Researcher: This site on a bacterial response regulator mixes arginines with exposed nonpolar side chains, so a binder has to accommodate charge while covering greasy surface. How does an antibody Fv manage both?

The target sequence is: MAMPLLVSVVDDDESVRESLPDLLKEFGFAVQAFSSAKEFLASGDVDSTRCLILDIAMPGMSGPDLQRELVQRGQPIPIIFITAHGDVTDRPRLIRLGAVECLFKPFSEAALLKALNAALLGR

The starting Fv is: VH: QVQLQESGAGLVKPSETLSLTCGVAGGSSNIPIYSWIRQPPGKGLEWIGEIFPSGMTLYNPSLKSRVTISVDTSKSQFSLKLSSVTAADTAVYYCARLDINVFRGEKNTYWGQGTLVTVSS VL: DIQMTQSPSILSASVGDRVTITCRASQSVDPYVAWYQQKPGKAPTLVIYDASRRASGVPSRFSGTESGTEFTLTISSLQPDDFATYYCQQLFDAPATFGQGTKLEIK

Computed backbone of the complex, before any changes:
Amino acid sequence: MAMPLLVSVVDDDESVRESLPDLLKEFGFAVQAFSSAKEFLASGDVDSTRCLILDIAMPGMSGPDLQRELVQRGQPIPIIFITAHGDVTDRPRLIRLGAVECLFKPFSEAALLKALNAALLGR
Amino acid sequence: QVQLQESGAGLVKPSETLSLTCGVAGGSSNIPIYSWIRQPPGKGLEWIGEIFPSGMTLYNPSLKSRVTISVDTSKSQFSLKLSSVTAADTAVYYCARLDINVFRGEKNTYWGQGTLVTVSS
Amino acid sequence: DIQMTQSPSILSASVGDRVTITCRASQSVDPYVAWYQQKPGKAPTLVIYDASRRASGVPSRFSGTESGTEFTLTISSLQPDDFATYYCQQLFDAPATFGQGTKLEIK
Repeated sequence: MAMPLLVSVVDDDESVRESLPDLLKEFGFAVQAFSSAKEFLASGDVDSTRCLILDIAMPGMSGPDLQRELVQRGQPIPIIFITAHGDVTDRPRLIRLGAVECLFKPFSEAALLKALNAALLGR
Repeated sequence: QVQLQESGAGLVKPSETLSLTCGVAGGSSNIPIYSWIRQPPGKGLEWIGEIFPSGMTLYNPSLKSRVTISVDTSKSQFSLKLSSVTAADTAVYYCARLDINVFRGEKNTYWGQGTLVTVSS
Repeated sequence: DIQMTQSPSILSASVGDRVTITCRASQSVDPYVAWYQQKPGKAPTLVIYDASRRASGVPSRFSGTESGTEFTLTISSLQPDDFATYYCQQLFDAPATFGQGTKLEIK
């Protein structure tokens, strides 16, 4: 029996950390949630994470800052950014830099699953 | 393997529109970003602009009012139009494709072989 | 616009030499820098992406490093096939600007 793939969630919003893991577990994933980018980097879960769902605007180290750090460390992880409405100017840049997708909060289950499939099944 | 080939007129009169097409052959499951780059004879490379899978475009501000990049997925082509050309637009024009393997973090840039476009009366 | 200042413009070297080419960005772009090799009459080809990662098929004598806003391409033991013009490019933000180029010539 195969072990479920690990999806990590990094978002400083407690409501996201409470609700999104339950949805991802319904999709059949293992899930770990973190309140900050630094917590994720310290966790020991970086190498086992198969997809990272990552909030853009976080205090301290932002989502794009974490993306940059992972590239600098040579630890590529497929990233799906999530963001509140109103700041669309970063989407093209983040895709050019290697993100799978950027989703606006609130996003549909269908949109999230499509992005996860792109992140996990593209080879 | 992805292969790119530029086509279009090699001679364009001043004030007219330069029009090029890039044919895309071969496939990959990677996320493609298409771009145009030019190189005046004996000079360096200049980024013209790019088009994303979403259809969104970004252009070099120095050319923005004169540039249109578009894609025709049914023909596996993307194109460049540059309006109101002058002798300063004489260059070799390259189409390019950035492929991003998000699983492995690998990136590749594929280039066409380039086509010289001369702006002359 | 982010300016990429590349040096030297021309570099003369012999087979077997270690050579270094530098690009300096006008603001932070790390690690989003690529290096390209261009031979006369040919299109550029990717050598390094993300400042330090070799593109597929690129020999191990090519390496890239970064320090702050400075990016360096090193060829540890120059081969005849390596004489070409090299360009850096930042991919952090549009316009995705190139350095001015370094022509690597046989001495």

Modeller: Every structure and binding effect discussed here is computed, and none is measured. H: and L: mark the binder's heavy and light chains, each numbered sequentially, and residues without a prefix belong to the target. In the starting model, both chains gather around Arg96, while the first light-chain loop, CDR-L1, lies against the helix carrying Arg68, Val71 and Gln72.

Researcher: Could you check whether L:Asp30 to Tyr gives the target a stronger partner than the starting design?

Modeller: No, a weaker one is predicted. In CDR-L1, the aspartate makes a backbone hydrogen bond with Arg68 and also hydrogen-bonds to Gln72. Tyrosine only rests against Gln72, and other contacts go too, including the backbone bond between L:Phe92 and Arg96. The large ring may fit this polar spot poorly. The start remains the running best.

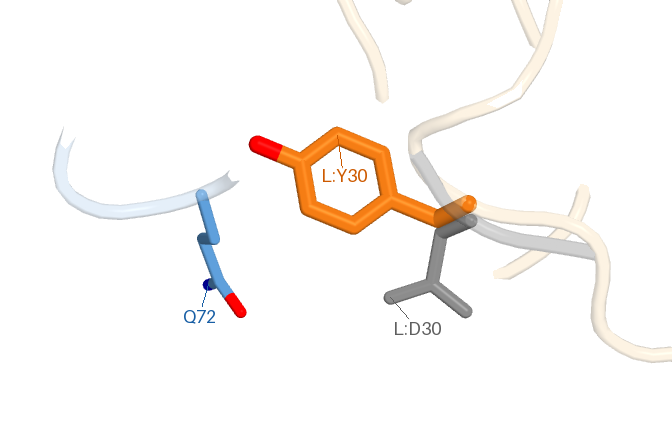
L:Asp30 to Tyr beside Gln72, with the old side chain gray, the new one orange and target residues blue. Each close-up shows one of several predicted models, with close polar atoms joined by dashes; the discussion ignores those that don't recur across predictions.

Researcher: I only have budget for designs that improve binding. Does H:Phe103 to Tyr qualify?

Modeller: It qualifies; predicted binding goes up. This CDR-H3 phenylalanine only grazes Pro76, Pro78 and Gly122, whereas tyrosine settles against Gly122 and Arg123 at the target's C-terminus. H:Leu58 also gains contact with Pro92, and L:Leu91 packs against Arg96. The added hydroxyl plausibly suits the exposed backbone at the chain's end. This design becomes the running best.

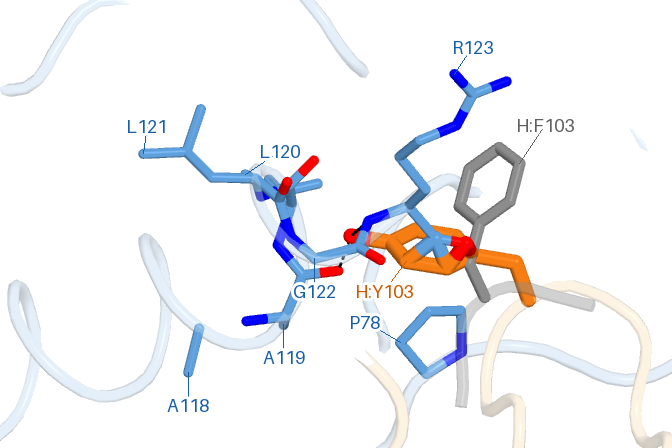
H:Phe103 to Tyr, with Pro78 and the target stretch from Ala118 to Arg123.

Researcher: Is L:Asp50 to Lys something I'd regret ordering, binding-wise?

Modeller: Probably; modelled binding gets far worse. The aspartate, in CDR-L2, sits against Val71. The lysine design has no reliable placement, so its contacts are unknown, but a longer, positive side chain may be unwelcome near this arginine-rich surface.

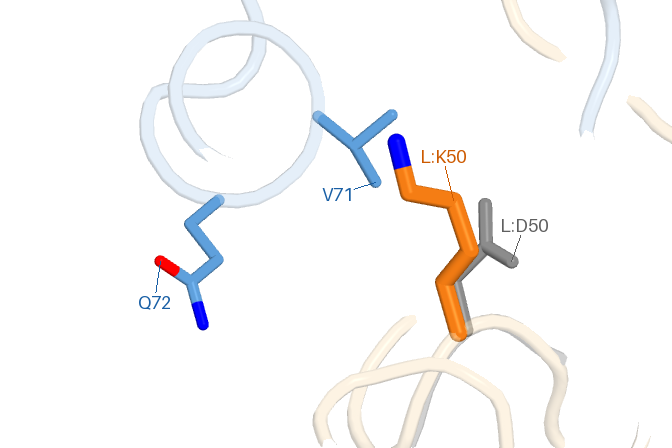
L:Asp50 to Lys, laid onto the earlier pose beside Val71 and Gln72.

Researcher: Would the L:Tyr32 to Gln design bind weaker than the running best, or stronger?

Modeller: Much weaker, the prediction says. This CDR-L1 tyrosine lies against Arg68 and Leu97, spanning two target helices. With glutamine, the model cannot position the Fv with confidence. My inference is that a flexible amide cannot stand in for the ring's broad face.

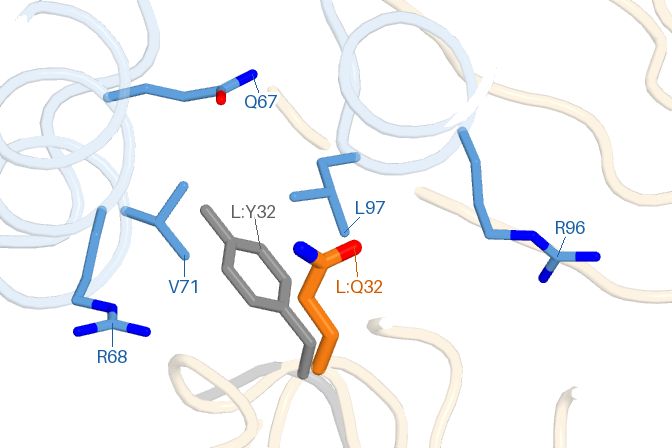
L:Tyr32 to Gln, overlaid on the earlier pose near Arg68, Val71, Arg96 and Leu97.

Researcher: Does L:Tyr32 to Met give the target a stronger partner?

Modeller: No, a far weaker one is expected. Methionine keeps Leu97 and reaches Arg93 and Arg96, but leaves Arg68. L:Asp30 loses its bonds to Arg68 and Gln72, and H:Val102 comes off Val100, although H:Lys107 gains a hydrogen bond to the Arg96 backbone. Being hydrophobic is apparently not enough here.

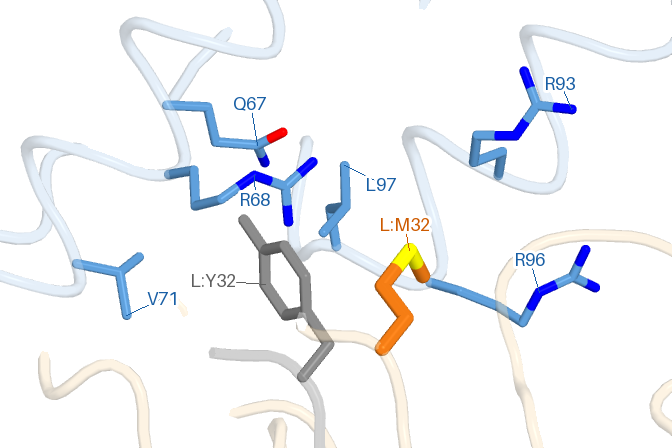
L:Tyr32 to Met among Arg68, Val71, Arg93, Arg96 and Leu97.

Researcher: Does L:Phe92 to Trp earn a place in my budget?

Modeller: It doesn't; computed binding is flat. In the running best, this CDR-L3 phenylalanine merely brushes Arg68, Arg93 and Leu97. Tryptophan presses against Arg93 and Leu97 and makes a backbone hydrogen bond with Arg96. The contacts don't explain why that closer fit brings no gain. Phenylalanine stays.

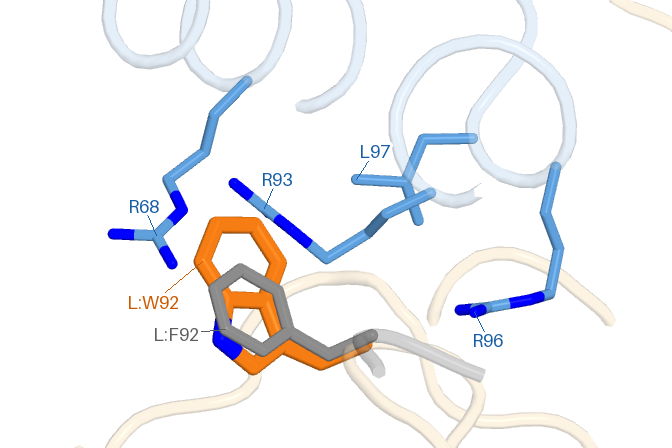
L:Phe92 to Trp, with Arg68, Arg93, Arg96 and Leu97.

Researcher: Would I regret ordering L:Pro31 to Gly?

Modeller: Probably; predicted binding falls sharply. Proline nestles against Arg68, Val71 and Gln72, and the glycine design yields no trustworthy arrangement. Glycine removes both the nonpolar ring and its restraint on the backbone, and either loss could unsettle CDR-L1.

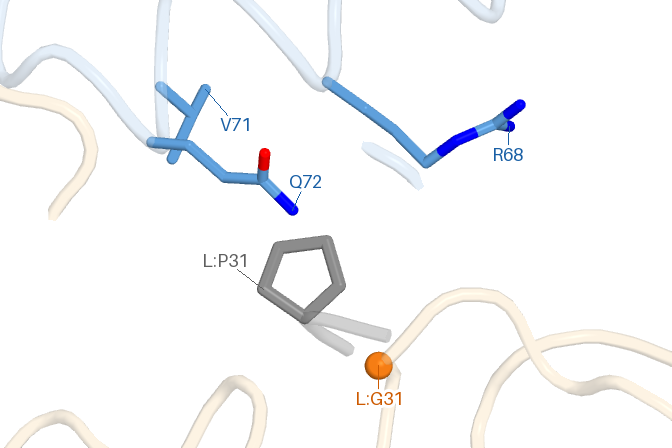
L:Pro31 to Gly beside Arg68, Val71 and Gln72.

Researcher: Would L:Tyr32 to Ala make binding weaker or stronger?

Modeller: Far weaker, according to the model. Alanine keeps no stable contact where the ring meets Arg68 and Leu97. L:Pro31 picks up Leu97 and L:Asp93 forms a salt bridge with Arg93, but L:Asp30 loses its Arg68 bond, and heavy-chain contacts with Ile95 and Gly98 go. The interface seems to shift without making up for the ring.

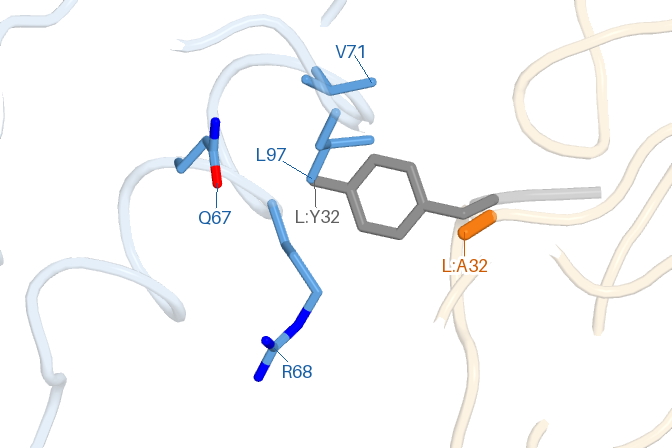
L:Tyr32 to Ala, with Gln67, Arg68, Val71 and Leu97.

Researcher: Could you check whether L:Asp30 to Ser makes a stronger partner than the running best?

Modeller: No, an equivalent one is predicted. Serine keeps the hydrogen bond to Gln72, though the backbone bond with Arg68 goes, as does the packing of L:Leu91 against Arg96. Taken with the tyrosine result, this suggests that a small side chain bonding to Gln72 matters more than negative charge. Aspartate is retained.

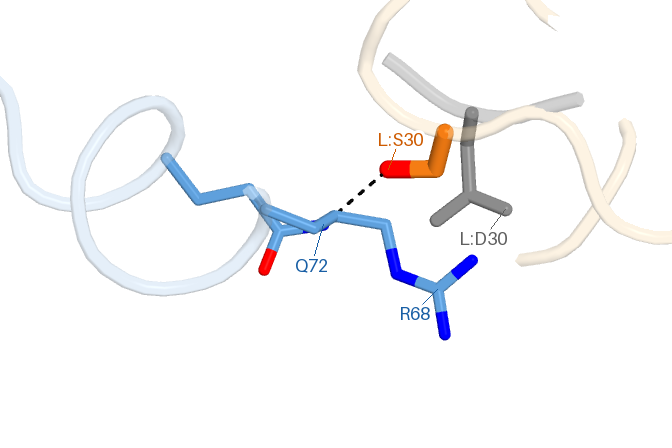
L:Asp30 to Ser next to Arg68 and Gln72.

Researcher: If I pay only for improved binding, does L:Ala96 to Leu qualify?

Modeller: It qualifies; modelled binding rises. Alanine at this CDR-L3 position has no lasting contact with the target, while leucine reaches the target's Arg96, and L:Phe92 gains packing against Leu97. Arginine has a hydrocarbon stem beneath its charged tip, and the longer side chain probably helps enclose it. The replacement joins H:Tyr103 in the running best.

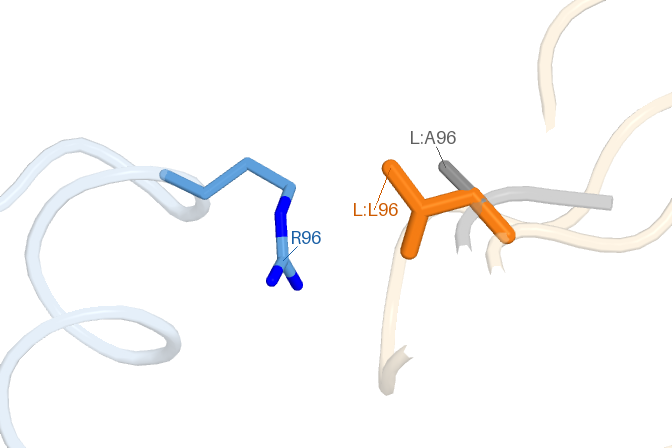
L:Ala96 to Leu beside the target's Arg96.

Researcher: Is L:Tyr32 to Val an order I'd regret?

Modeller: Probably; binding is expected to get much worse. Valine gives up Arg68 and only skims Leu97. Next door, L:Pro31 comes away from Val71 and Gln72, and L:Asp30 loses its Gln72 bond. New contacts elsewhere, such as H:Tyr103 with Pro78, don't compensate. A short, branched side chain seems unable to keep this loop seated.

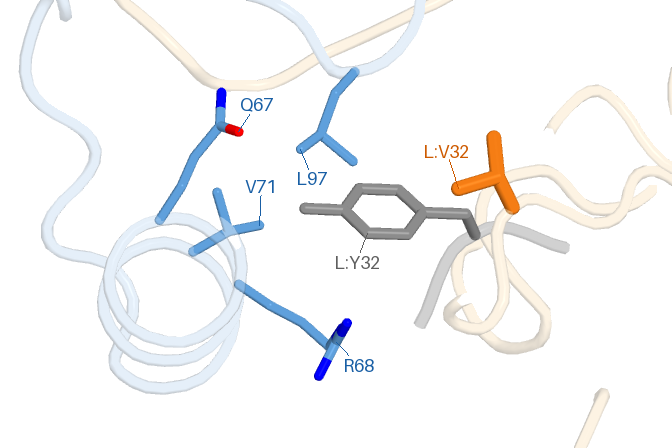
L:Tyr32 to Val among Gln67, Arg68, Val71 and Leu97.

Researcher: Would the H:Pro53 to Lys design bind weaker than the running best, or stronger?

Modeller: Stronger, by the prediction. Neither residue at this CDR-H2 position touches the target consistently, and no contacts change elsewhere, so they don't explain the gain. Removing proline might relax the loop beside H:Phe52, but that is conjecture. The lysine is carried forward in the new running best.

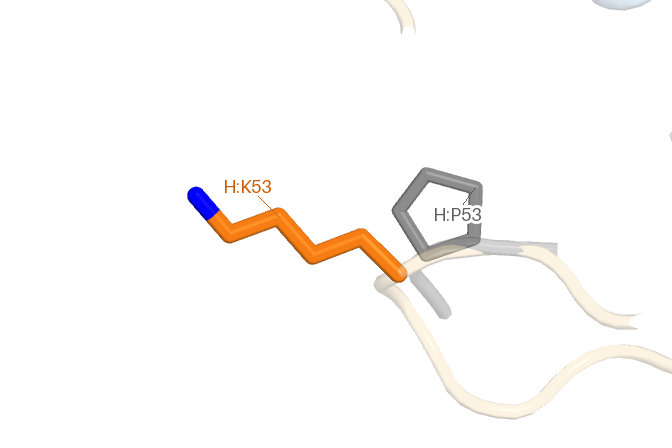
H:Pro53 to Lys, with no target residue near enough to draw.

Researcher: Does L:Pro31 to Ile give the target a stronger partner?

Modeller: No, a weaker one in the model. Proline now lies against Val71 and Gln72, while isoleucine meets Arg68 instead. L:Asp30 loses its hydrogen bonds to Arg68 and Gln72, and H:Glu50 its packing against Arg96, although CDR-L3 gains polar contacts with Arg93. Since glycine also fares badly, proline's particular shape probably counts for more than bulk.

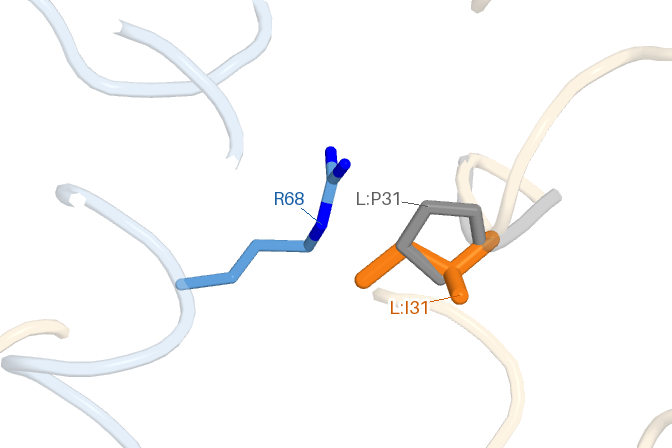
L:Pro31 to Ile near Arg68, with the old binder laid onto the new pose.

Researcher: Does H:Asn30 to Ile qualify for the budget?

Modeller: It doesn't; predicted binding stays level. This CDR-H1 asparagine has only glancing contact with Gly122 and Arg123, and isoleucine just adds an equally faint touch on Ala118. The position is probably too peripheral for this change in polarity to matter. Asparagine stays.

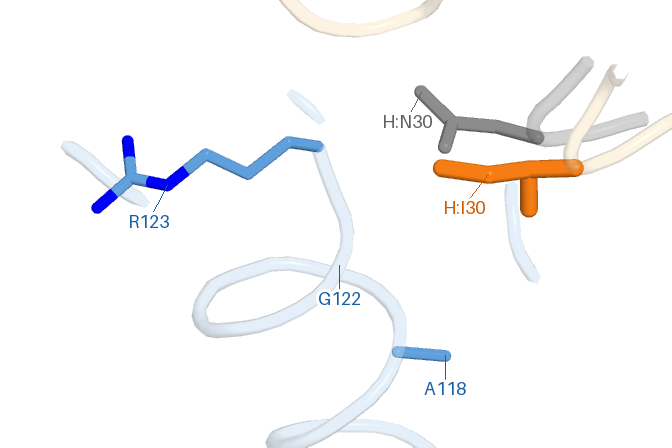
H:Asn30 to Ile, with Ala118, Gly122 and Arg123.

Researcher: Binding-wise, would I regret L:Leu96 to Gly?

Modeller: Probably; computed binding drops steeply. Leucine leans on the target's Arg96, and without it no dependable complex emerges. Glycine has no side chain to offer and may also loosen the loop. Leucine's advantage over both alanine and glycine suggests that reaching the arginine matters.

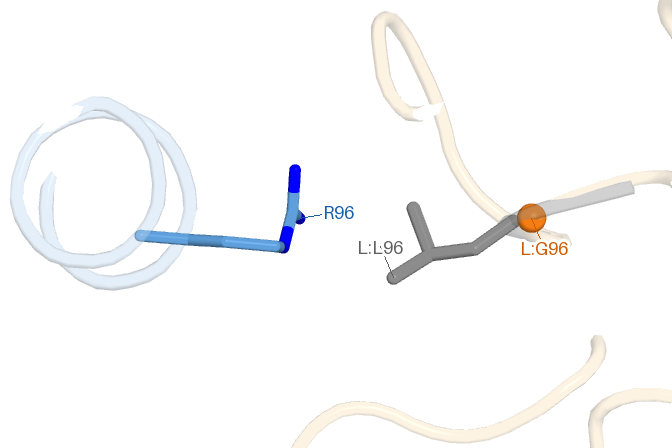
L:Leu96 to Gly, placed on the earlier pose beside the target's Arg96.

Researcher: Would H:Glu50 to Thr leave binding weaker or stronger?

Modeller: Much weaker is the prediction. This CDR-H2 glutamate lies against Arg96 and forms a salt bridge with it. How the threonine design would sit is uncertain, but a short, neutral side chain would presumably leave the enclosed arginine without its countercharge.

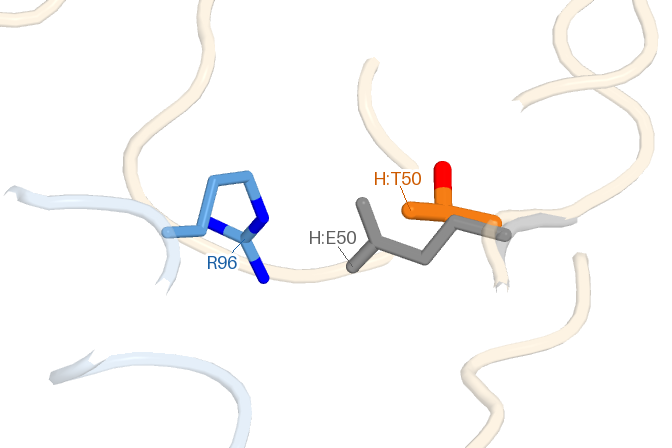
H:Glu50 to Thr, superimposed on the earlier pose next to Arg96.

Researcher: Could you check whether L:Tyr32 to Phe makes a stronger partner than the running best?

Modeller: No, an equivalent one is expected. In the running best, tyrosine rests on Leu97; phenylalanine keeps that contact and also meets Arg68 and Val71. Given the large predicted losses with glutamine, methionine, alanine and valine, the aromatic ring appears to be what matters, and the hydroxyl looks dispensable. Tyrosine is kept.

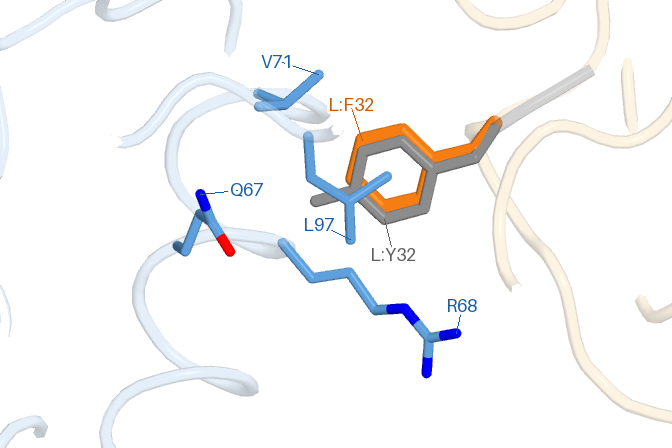
L:Tyr32 to Phe, with Gln67, Arg68, Val71 and Leu97.

Researcher: Which design is best overall?

Modeller: The one combining H:Phe103 to Tyr, L:Ala96 to Leu and H:Pro53 to Lys. It is predicted to bind far better than the start, and its interface is modelled with confidence.

Its sequence is: VH: QVQLQESGAGLVKPSETLSLTCGVAGGSSNIPIYSWIRQPPGKGLEWIGEIFKSGMTLYNPSLKSRVTISVDTSKSQFSLKLSSVTAADTAVYYCARLDINVYRGEKNTYWGQGTLVTVSS VL: DIQMTQSPSILSASVGDRVTITCRASQSVDPYVAWYQQKPGKAPTLVIYDASRRASGVPSRFSGTESGTEFTLTISSLQPDDFATYYCQQLFDAPLTFGQGTKLEIK

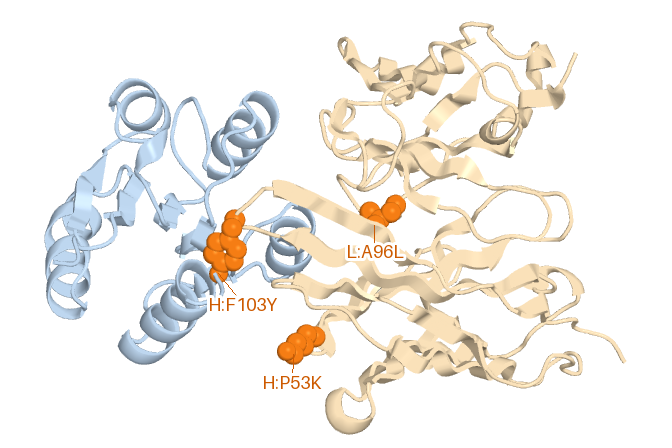
The whole final complex, with the target pale blue, the binder pale orange and side chains that differ from the start as orange spheres.

Researcher: So what does this target want from a binder?

Modeller: The predictions favor a pocket that serves both halves of Arg96: an acid at H:50 for its charge, and nonpolar walls that include H:Phe52, H:Ile33, H:Ile100 and L:Leu96. L:Leu91 and L:Phe92 add backbone hydrogen bonds. Toward Leu97 and the helix bearing Arg68, they favor an aromatic ring at L:32, proline at L:31 and a small hydrogen-bonding residue, aspartate or serine, at L:30.

At H:103 they prefer tyrosine, which in the final model covers Pro78 and hydrogen-bonds to the target's C-terminal backbone. Lysine is preferred to proline at H:53, for reasons the contacts leave open. The changes to avoid, on these predictions, are removing the acid at H:50, shrinking L:96, putting lysine at L:50 or tyrosine at L:30, and giving up the ring at either L:31 or L:32.